Substitutions in a minibinder against a MIF4G domain-containing protein

The target is a MIF4G domain-containing protein from commelinids.

Target sequence: MSAGWRTLLLRIGDRCPEYGGTADHKEHIVKICYNVLSREYEHSKDDIFEFLLQCAEQLPHKIPFFGVLIGLINLENEDFAKGIVDATQANLQDALHTENRDRIRILLRFLCGLMCSKVISPNSIIETYETLLSSAATILDEDAGNASWQPRADFYVYCILASLLNSRGFWLVYSLT

Starting binder sequence: DIEILISFLDKALKVAKKYLKKILKRAAELEEEIEEDDDDDDDEEKKKEYKKTKKKVEESTDLIEEIEELKEELKKAAQ

The two are predicted to dock like this:
Amino acid sequence: MSAGWRTLLLRIGDRCPEYGGTADHKEHIVKICYNVLSREYEHSKDDIFEFLLQCAEQLPHKIPFFGVLIGLINLENEDFAKGIVDATQANLQDALHTENRDRIRILLRFLCGLMCSKVISPNSIIETYETLLSSAATILDEDAGNASWQPRADFYVYCILASLLNSRGFWLVYSLT
Amino acid sequence: DIEILISFLDKALKVAKKYLKKILKRAAELEEEIEEDDDDDDDEEKKKEYKKTKKKVEESTDLIEEIEELKEELKKAAQ
Repeated sequence: MSAGWRTLLLRIGDRCPEYGGTADHKEHIVKICYNVLSREYEHSKDDIFEFLLQCAEQLPHKIPFFGVLIGLINLENEDFAKGIVDATQANLQDALHTENRDRIRILLRFLCGLMCSKVISPNSIIETYETLLSSAATILDEDAGNASWQPRADFYVYCILASLLNSRGFWLVYSLT
Repeated sequence: DIEILISFLDKALKVAKKYLKKILKRAAELEEEIEEDDDDDDDEEKKKEYKKTKKKVEESTDLIEEIEELKEELKKAAQ
């Protein structure tokens, strides 16, 4: 019925000339989305929760904006943000069990976005990486008699290293503290 | 905190270097097999696999170098 907040979320990060023309109007859209969601929260809590999860997976190029949005939500509603983290981690476990490579990559990107917005700890991301690394090591040890080892090992090695490099700036700032 | 990250990077580099050693071995095997066979359909398939494997060697080498650089930058930033 009210499609207002859904439409705003789908357009997060899009260019919007009416809010500043050229500069950092993208940050304005995130703050507008936050304010609208805050007003809709009491009536649409479960719908907002599920829609954000769907958006992160279906619109992965917008994950940095969803990360900032959830970071803002985390300041006032830690339980909602924790729910998003818990659901994302559960979905990652499902993706690992089904070996859904694209989904694993997208969910890792979303977790890193949440880390950059201080919703999830860096140590929690490292624990996730250690799980993936263990999978890669196991595949490399199983190579005798299994012709498919190389594509599986490729995925886990690349996934970990590329994810780390994609967040290079965050890790450098983290090391200063 | 930083020590946990550095320890993880050392583990990841070890696994990545093991992977690189295996694909280097596979590339050498494919090169030898291609040189031994007559021209036939099997040669075409092996040449495609060889090209893919060499590309993965280059990509893995580049990633390892970037992660080693990151590790050194992290150590410097932590001082």

All structures and binding effects described here are computed predictions, and none has been measured.

The first variant combines D1Y, at the binder's N-terminus, with F8W in its first helix. Predicted affinity is lower than for the starting design, which remains the parent. F8 lies against the target's I126, Y129, E130, L133, I160 and L164, a mostly hydrophobic patch. Tryptophan adds a hydrogen bond to the Y129 backbone but gives up I126 and I160, and the binder's nearby L5 and A12 also lose packing. The larger ring may fit poorly, although Y1, now resting on the target's P122 and N123, could share responsibility.

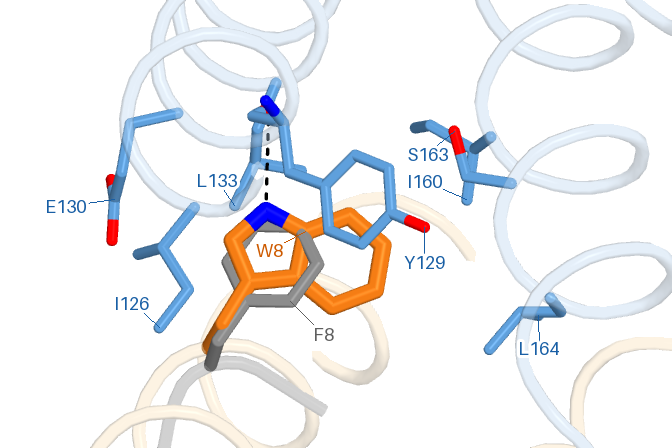
F8W beside target residues I126, Y129, L133 and I160, with the old side chain gray, the new one orange and the target blue. In every panel, a dashed line is a polar contact in that particular model; a bond that most other predictions lack is treated as absent in the text.

With L5E and A16V, both in the first helix, predicted affinity falls, and neither is kept. The binder's L5 covers the target's I126 and W171. Glutamate retains W171 and forms a hydrogen bond to S175, but leaves I126. A charge beside these nonpolar side chains is plausibly costly. Position 16 goes from grazing the target's V157 and L161 to making no lasting contact, and its share of the effect is unknown.

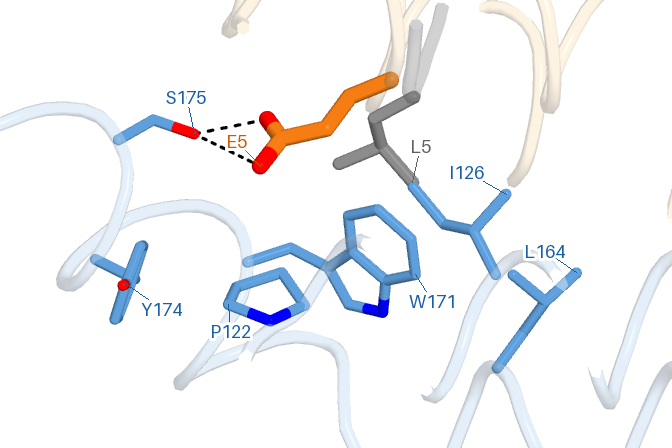
L5E with target residues I126, W171 and S175.

The pair L9Y and K18L underperforms in silico by a large margin and is discarded. Leucine at binder position 18 still meets the target's L140 but cannot form lysine's salt bridge to D141. Tyrosine at position 9 contacts the target's L164, as leucine did, while the binder's I4, F8 and I23 each lose packing. The bulkier ring may shift the helix, but the two substitutions cannot be separated.

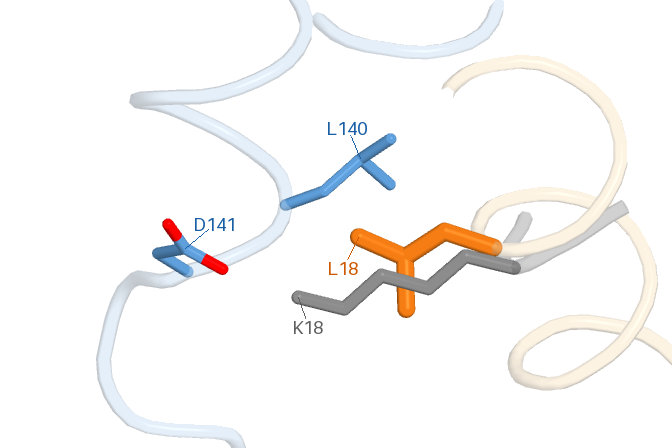
K18L with target residues L140 and D141.

Next come I2V and Y19F. Predicted affinity increases, and this variant becomes the parent. Valine at position 2 keeps isoleucine's contact with the target's S175. Phenylalanine at 19 loses the hydroxyl that bonded to the target's D154 but preserves the packing on L140, W149, A153, D154 and V157. This site may value a nonpolar group more than a hydrogen bond, though I2V could also contribute. The binder's K18 loses its salt bridge to D141 here too, so that loss alone is unlikely to explain the preceding result.

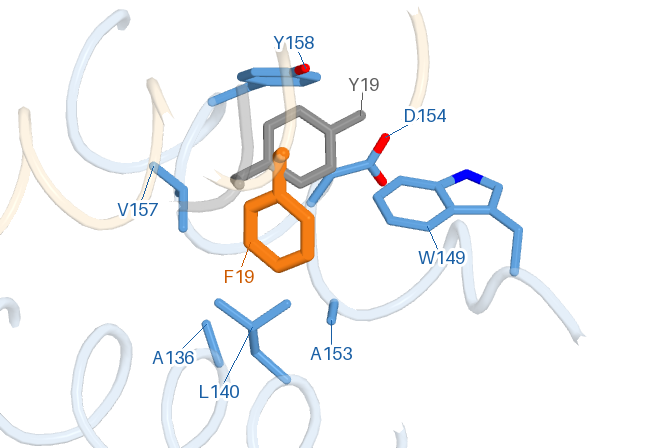
Y19F among target residues L140, W149, A153, D154 and V157.

L5K is paired with I67W, in the binder's second helix, and predicted affinity decreases. The parent stays. Like glutamate, lysine at position 5 contacts the target's W171 and S175 but abandons I126. Tryptophan at 67 trades the target's L161 for L164 while retaining L165, and the binder's F8 and F19 lose some packing. Either the charge or the added bulk could be responsible.

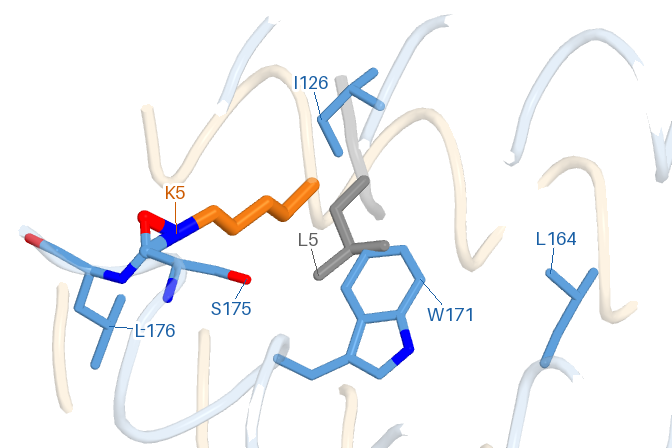
L5K with target residues I126, W171 and S175.

F19L and I67V shrink a side chain on each helix. Predicted affinity rises, and both are carried forward. The binder's L19 no longer reaches the target's W149 but holds L140, A153, D154 and V157. V67 covers the target's L161 and L165 just as isoleucine did, and the binder's L70 gains contact with L164. Compact hydrophobic residues may let the helices settle more comfortably, though neither substitution is tested alone.

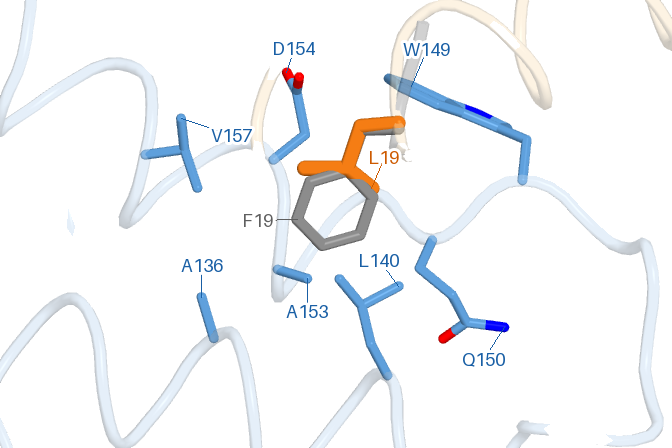
F19L among target residues L140, W149, A153, D154 and V157.

Introducing I23H and R26S leaves predicted affinity essentially unchanged, so the parent is retained. Both positions are in the first helix, facing the target loop around W149. Histidine preserves isoleucine's packing on W149 and adds P151, while serine, like arginine, only brushes W149. This edge of the interface appears tolerant.

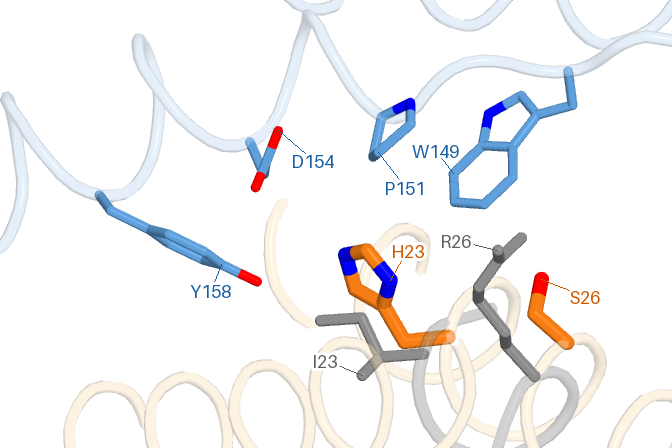
I23H and R26S near target residues W149 and P151.

For F8A with A77L, predicted affinity is lower, and the variant is set aside. In the parent, F8 packs against the target's Y129, E130, L133 and I160, whereas alanine scarcely reaches the surface. Leucine at 77, late in the second helix, adds the target's L172 to an existing contact with L176. The vacated aromatic site is the likelier cause. Together with F8W, this suggests that phenylalanine is about the right size.

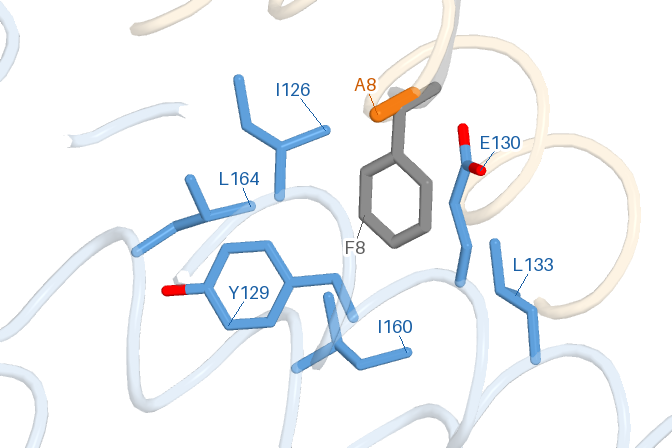
F8A with target residues Y129, E130, L133 and I160.

The variant carrying K56R and L63Q, both in the second helix, outperforms the parent in silico and replaces it. Arginine keeps lysine's salt bridge to the target's D154, though not its packing on W149. Glutamine keeps leucine's contacts with the target's Y158 and L161 and adds a hydrogen bond to the Y158 backbone. Its methylene groups can pack while its amide makes a polar contact. That is a plausible source of the gain, but arginine may contribute as well.

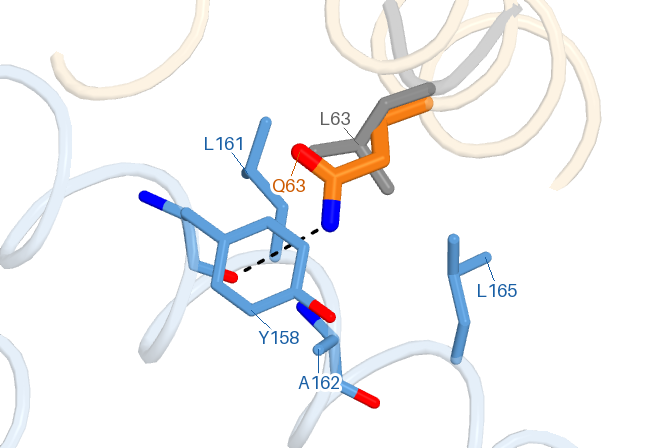
L63Q with target residues Y158, L161, A162 and L165.

K22H and E66D together make no appreciable difference to predicted affinity and are not adopted. The binder's K22 lies on the target's L140 and donates a hydrogen bond to the N146 backbone. Histidine loses that bond and only skims L140 and the adjacent loop. Aspartate at 66 still meets the target's L165. The lysine's bond may be worth little, as is common where water competes for the same partners.

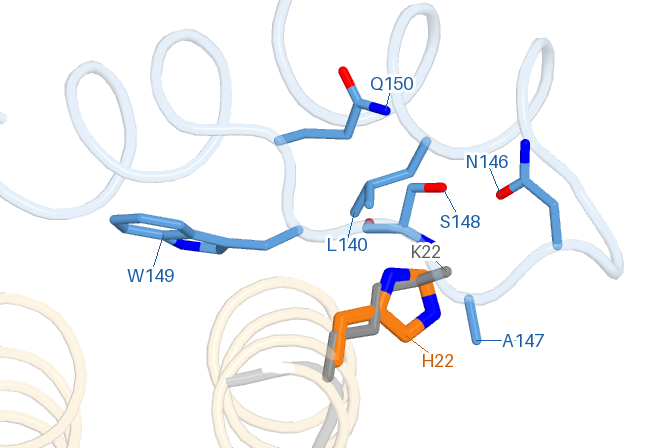
K22H near target residues L140, N146, A147 and S148.

With I4V and A78T, near opposite ends of the binder, predicted affinity holds steady and the parent stands. Valine withdraws from the target's I126 to a glancing contact, and threonine loses alanine's already faint contact with S175. Neither position seems to carry much of the interface.

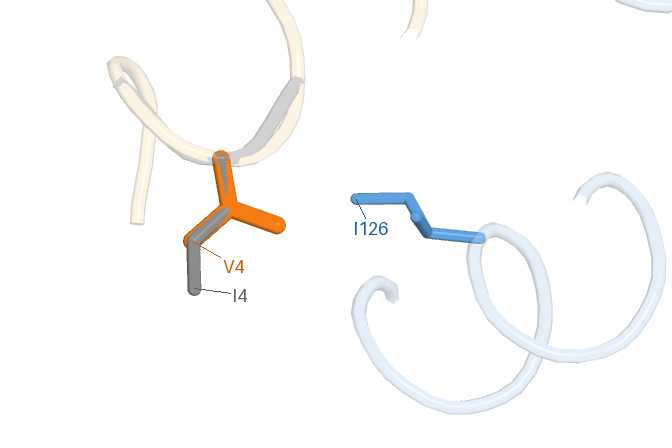
I4V beside target residue I126.

A12F and E66L place larger or more nonpolar residues on the two helices. Predicted affinity falls, so both are dropped. The binder's A12 touches the target's L133, and phenylalanine extends to V157, I160 and L161 as well. Leucine at 66 contacts L165, as glutamate did. Meanwhile the binder's Q63 loses its hydrogen bond and L70 loses packing on the target's R168. The ring may gain its contacts by displacing the second helix, so more contacts need not mean a better fit.

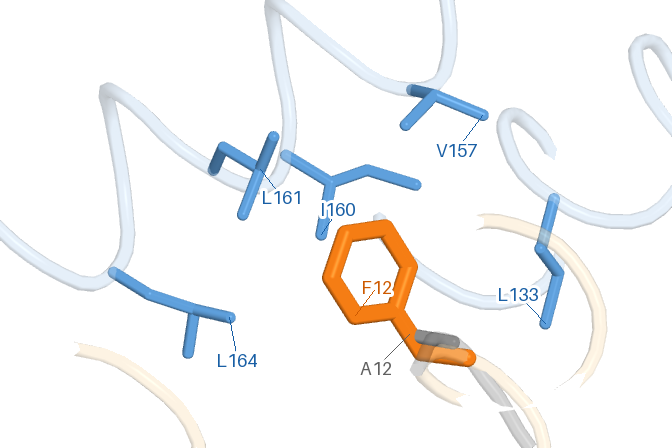
A12F among target residues L133, V157, I160 and L161.

The combination of I4T and K11R performs about like the parent in silico and is not kept. Threonine, like valine, makes only marginal contact with the target's I126. Arginine at 11 reproduces lysine's salt bridge to the target's E130, so either positive side chain seems able to serve.

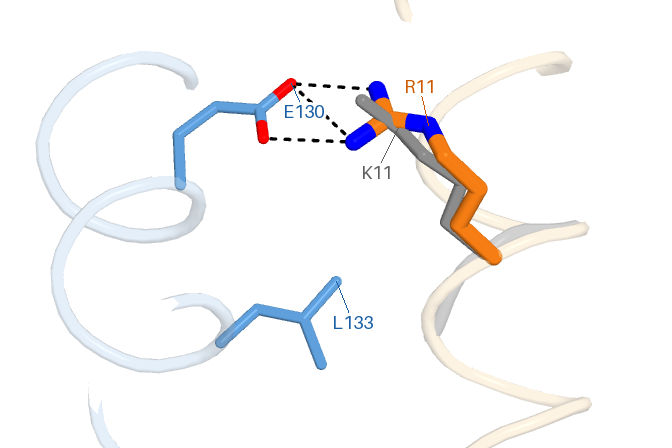
K11R with target residues E130 and L133.

K11R appears again, now with E35A, and predicted affinity is unchanged. The parent remains. The salt bridge to the target's E130 persists, and binder position 35, far along the first helix, has no stable target contact as either residue. This comes close to testing K11R alone and supports reading it as neutral.

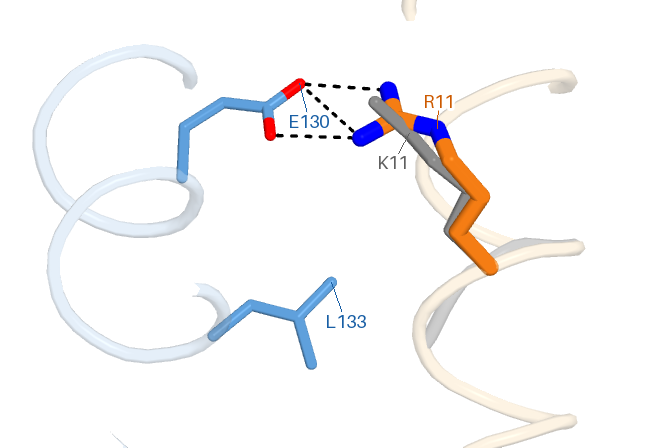
K11R beside target residues E130 and L133.

When R26V accompanies L74V, predicted affinity stays level, and neither goes forward. Valine at 26 retains contact with the target's W149 and adds S148. In the second helix, L74 packs on the target's W171 and L172, while valine only grazes L172 and S175. New contacts elsewhere, including the binder's F8 on I126 and L70 on L164, may offset that loss.

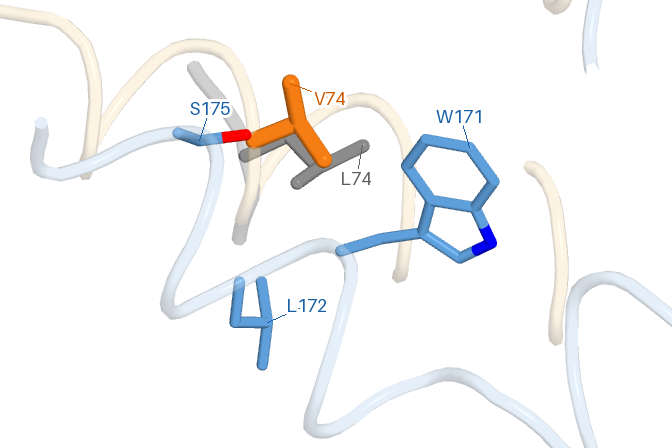
L74V with target residues W171, L172 and S175.

L5A with E66L yields much the same predicted affinity as the parent, which is kept. Alanine retains the target's W171 and loses I126, which the binder's F8 now contacts. Glutamate and lysine also lost I126, so if position 5 contributed to those declines, charge or bulk is a better explanation than the missing contact. L66 again rests on the target's L165. Its apparent neutrality here points toward A12F as the cause of the earlier decrease.

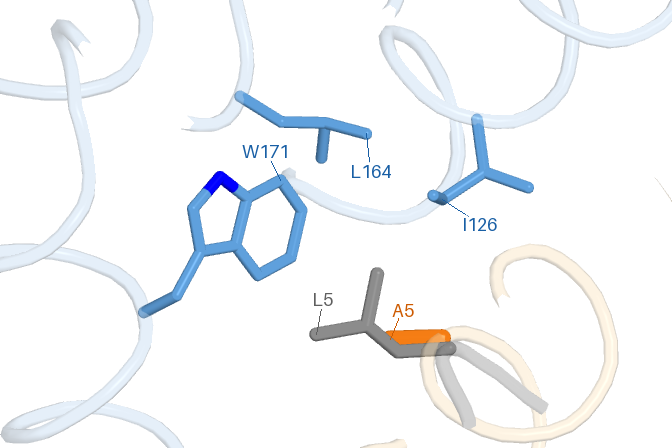
L5A with target residues I126, L164 and W171.

A12G is combined with Q63K, and the variant underperforms in silico, leaving the parent in place. Glycine removes the methyl group that met the target's L133, and it generally destabilizes helices. Lysine at 63 spreads over the target's Y158, L161, A162 and L165, but loses the backbone hydrogen bond and brings a charge to a nonpolar surface. Either change could account for the result.

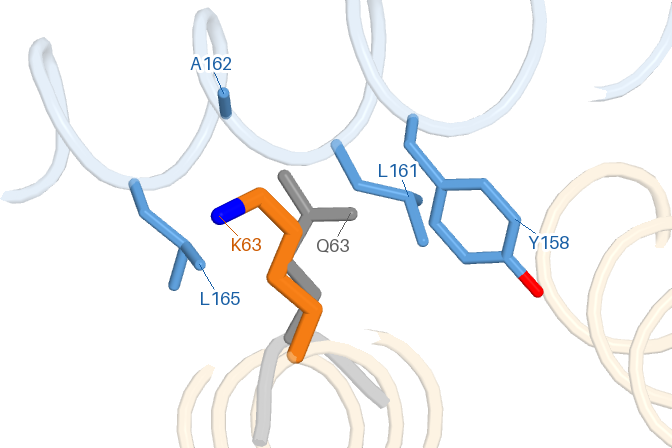
Q63K with target residues Y158, L161, A162 and L165.

With K11Q and L19N, predicted affinity shows no clear change, and the parent is retained. Glutamine at 11 gives up the salt bridge to the target's E130, suggesting that it is dispensable. Asparagine at 19 loses the target's A153 but packs on L140, D154 and V157 and forms a hydrogen bond to D154. Position 19 therefore need not be strictly hydrophobic. Compact size may matter more, although new packing by the binder's F8, V15 and K18 could be masking a cost.

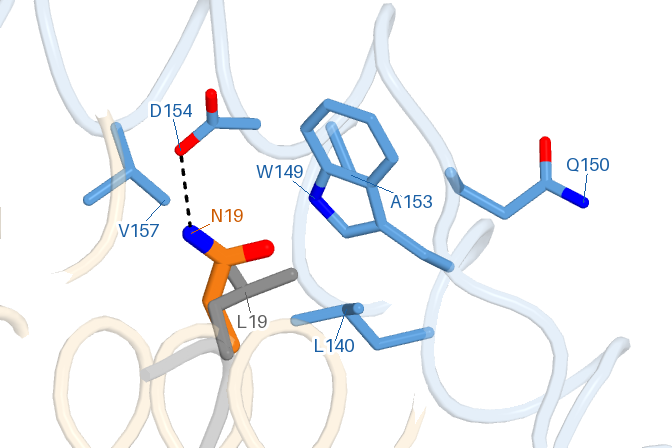
L19N among target residues L140, A153, D154 and V157.

The best design overall is the variant that introduced K56R and L63Q. Relative to the start it carries I2V, Y19L (by way of phenylalanine), K56R, L63Q and I67V. Its predicted affinity is much higher than the starting design's, and its interface is modelled with confidence.

Final binder sequence: DVEILISFLDKALKVAKKLLKKILKRAAELEEEIEEDDDDDDDEEKKKEYKKTKKRVEESTDQIEEVEELKEELKKAAQ

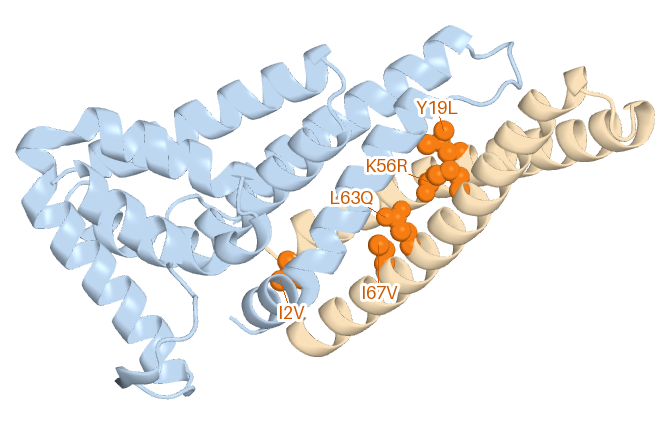
The final complex, with the target pale blue, the binder pale orange and side chains that differ from the start as orange spheres.

The predictions favor a binder that covers this target's hydrophobic helical surface with closely sized side chains, though paired substitutions make each assignment an inference. On the binder's first helix, they favor phenylalanine at 8 against the target's Y129, L133 and I160, alanine at 12 against L133, and a compact residue such as leucine at 19 against L140 and V157. Position 5 appears to suit an uncharged residue beside the target's W171, and leucine at 9 is the safer choice against L164.

On the second helix, the favored set is arginine at 56 for the target's D154, glutamine at 63 for the Y158 backbone, and valine at 67 over L161 and L165. Binder positions 4, 11, 22, 23, 26, 66, 74 and 78 tolerate the changes tried. The predictions argue against charges at 5 or 63, larger aromatic rings at 8, 9, 12 or 67, and cutting F8 down to alanine or A12 to glycine. An extra contact or hydrogen bond seems to help only if the surrounding fit survives.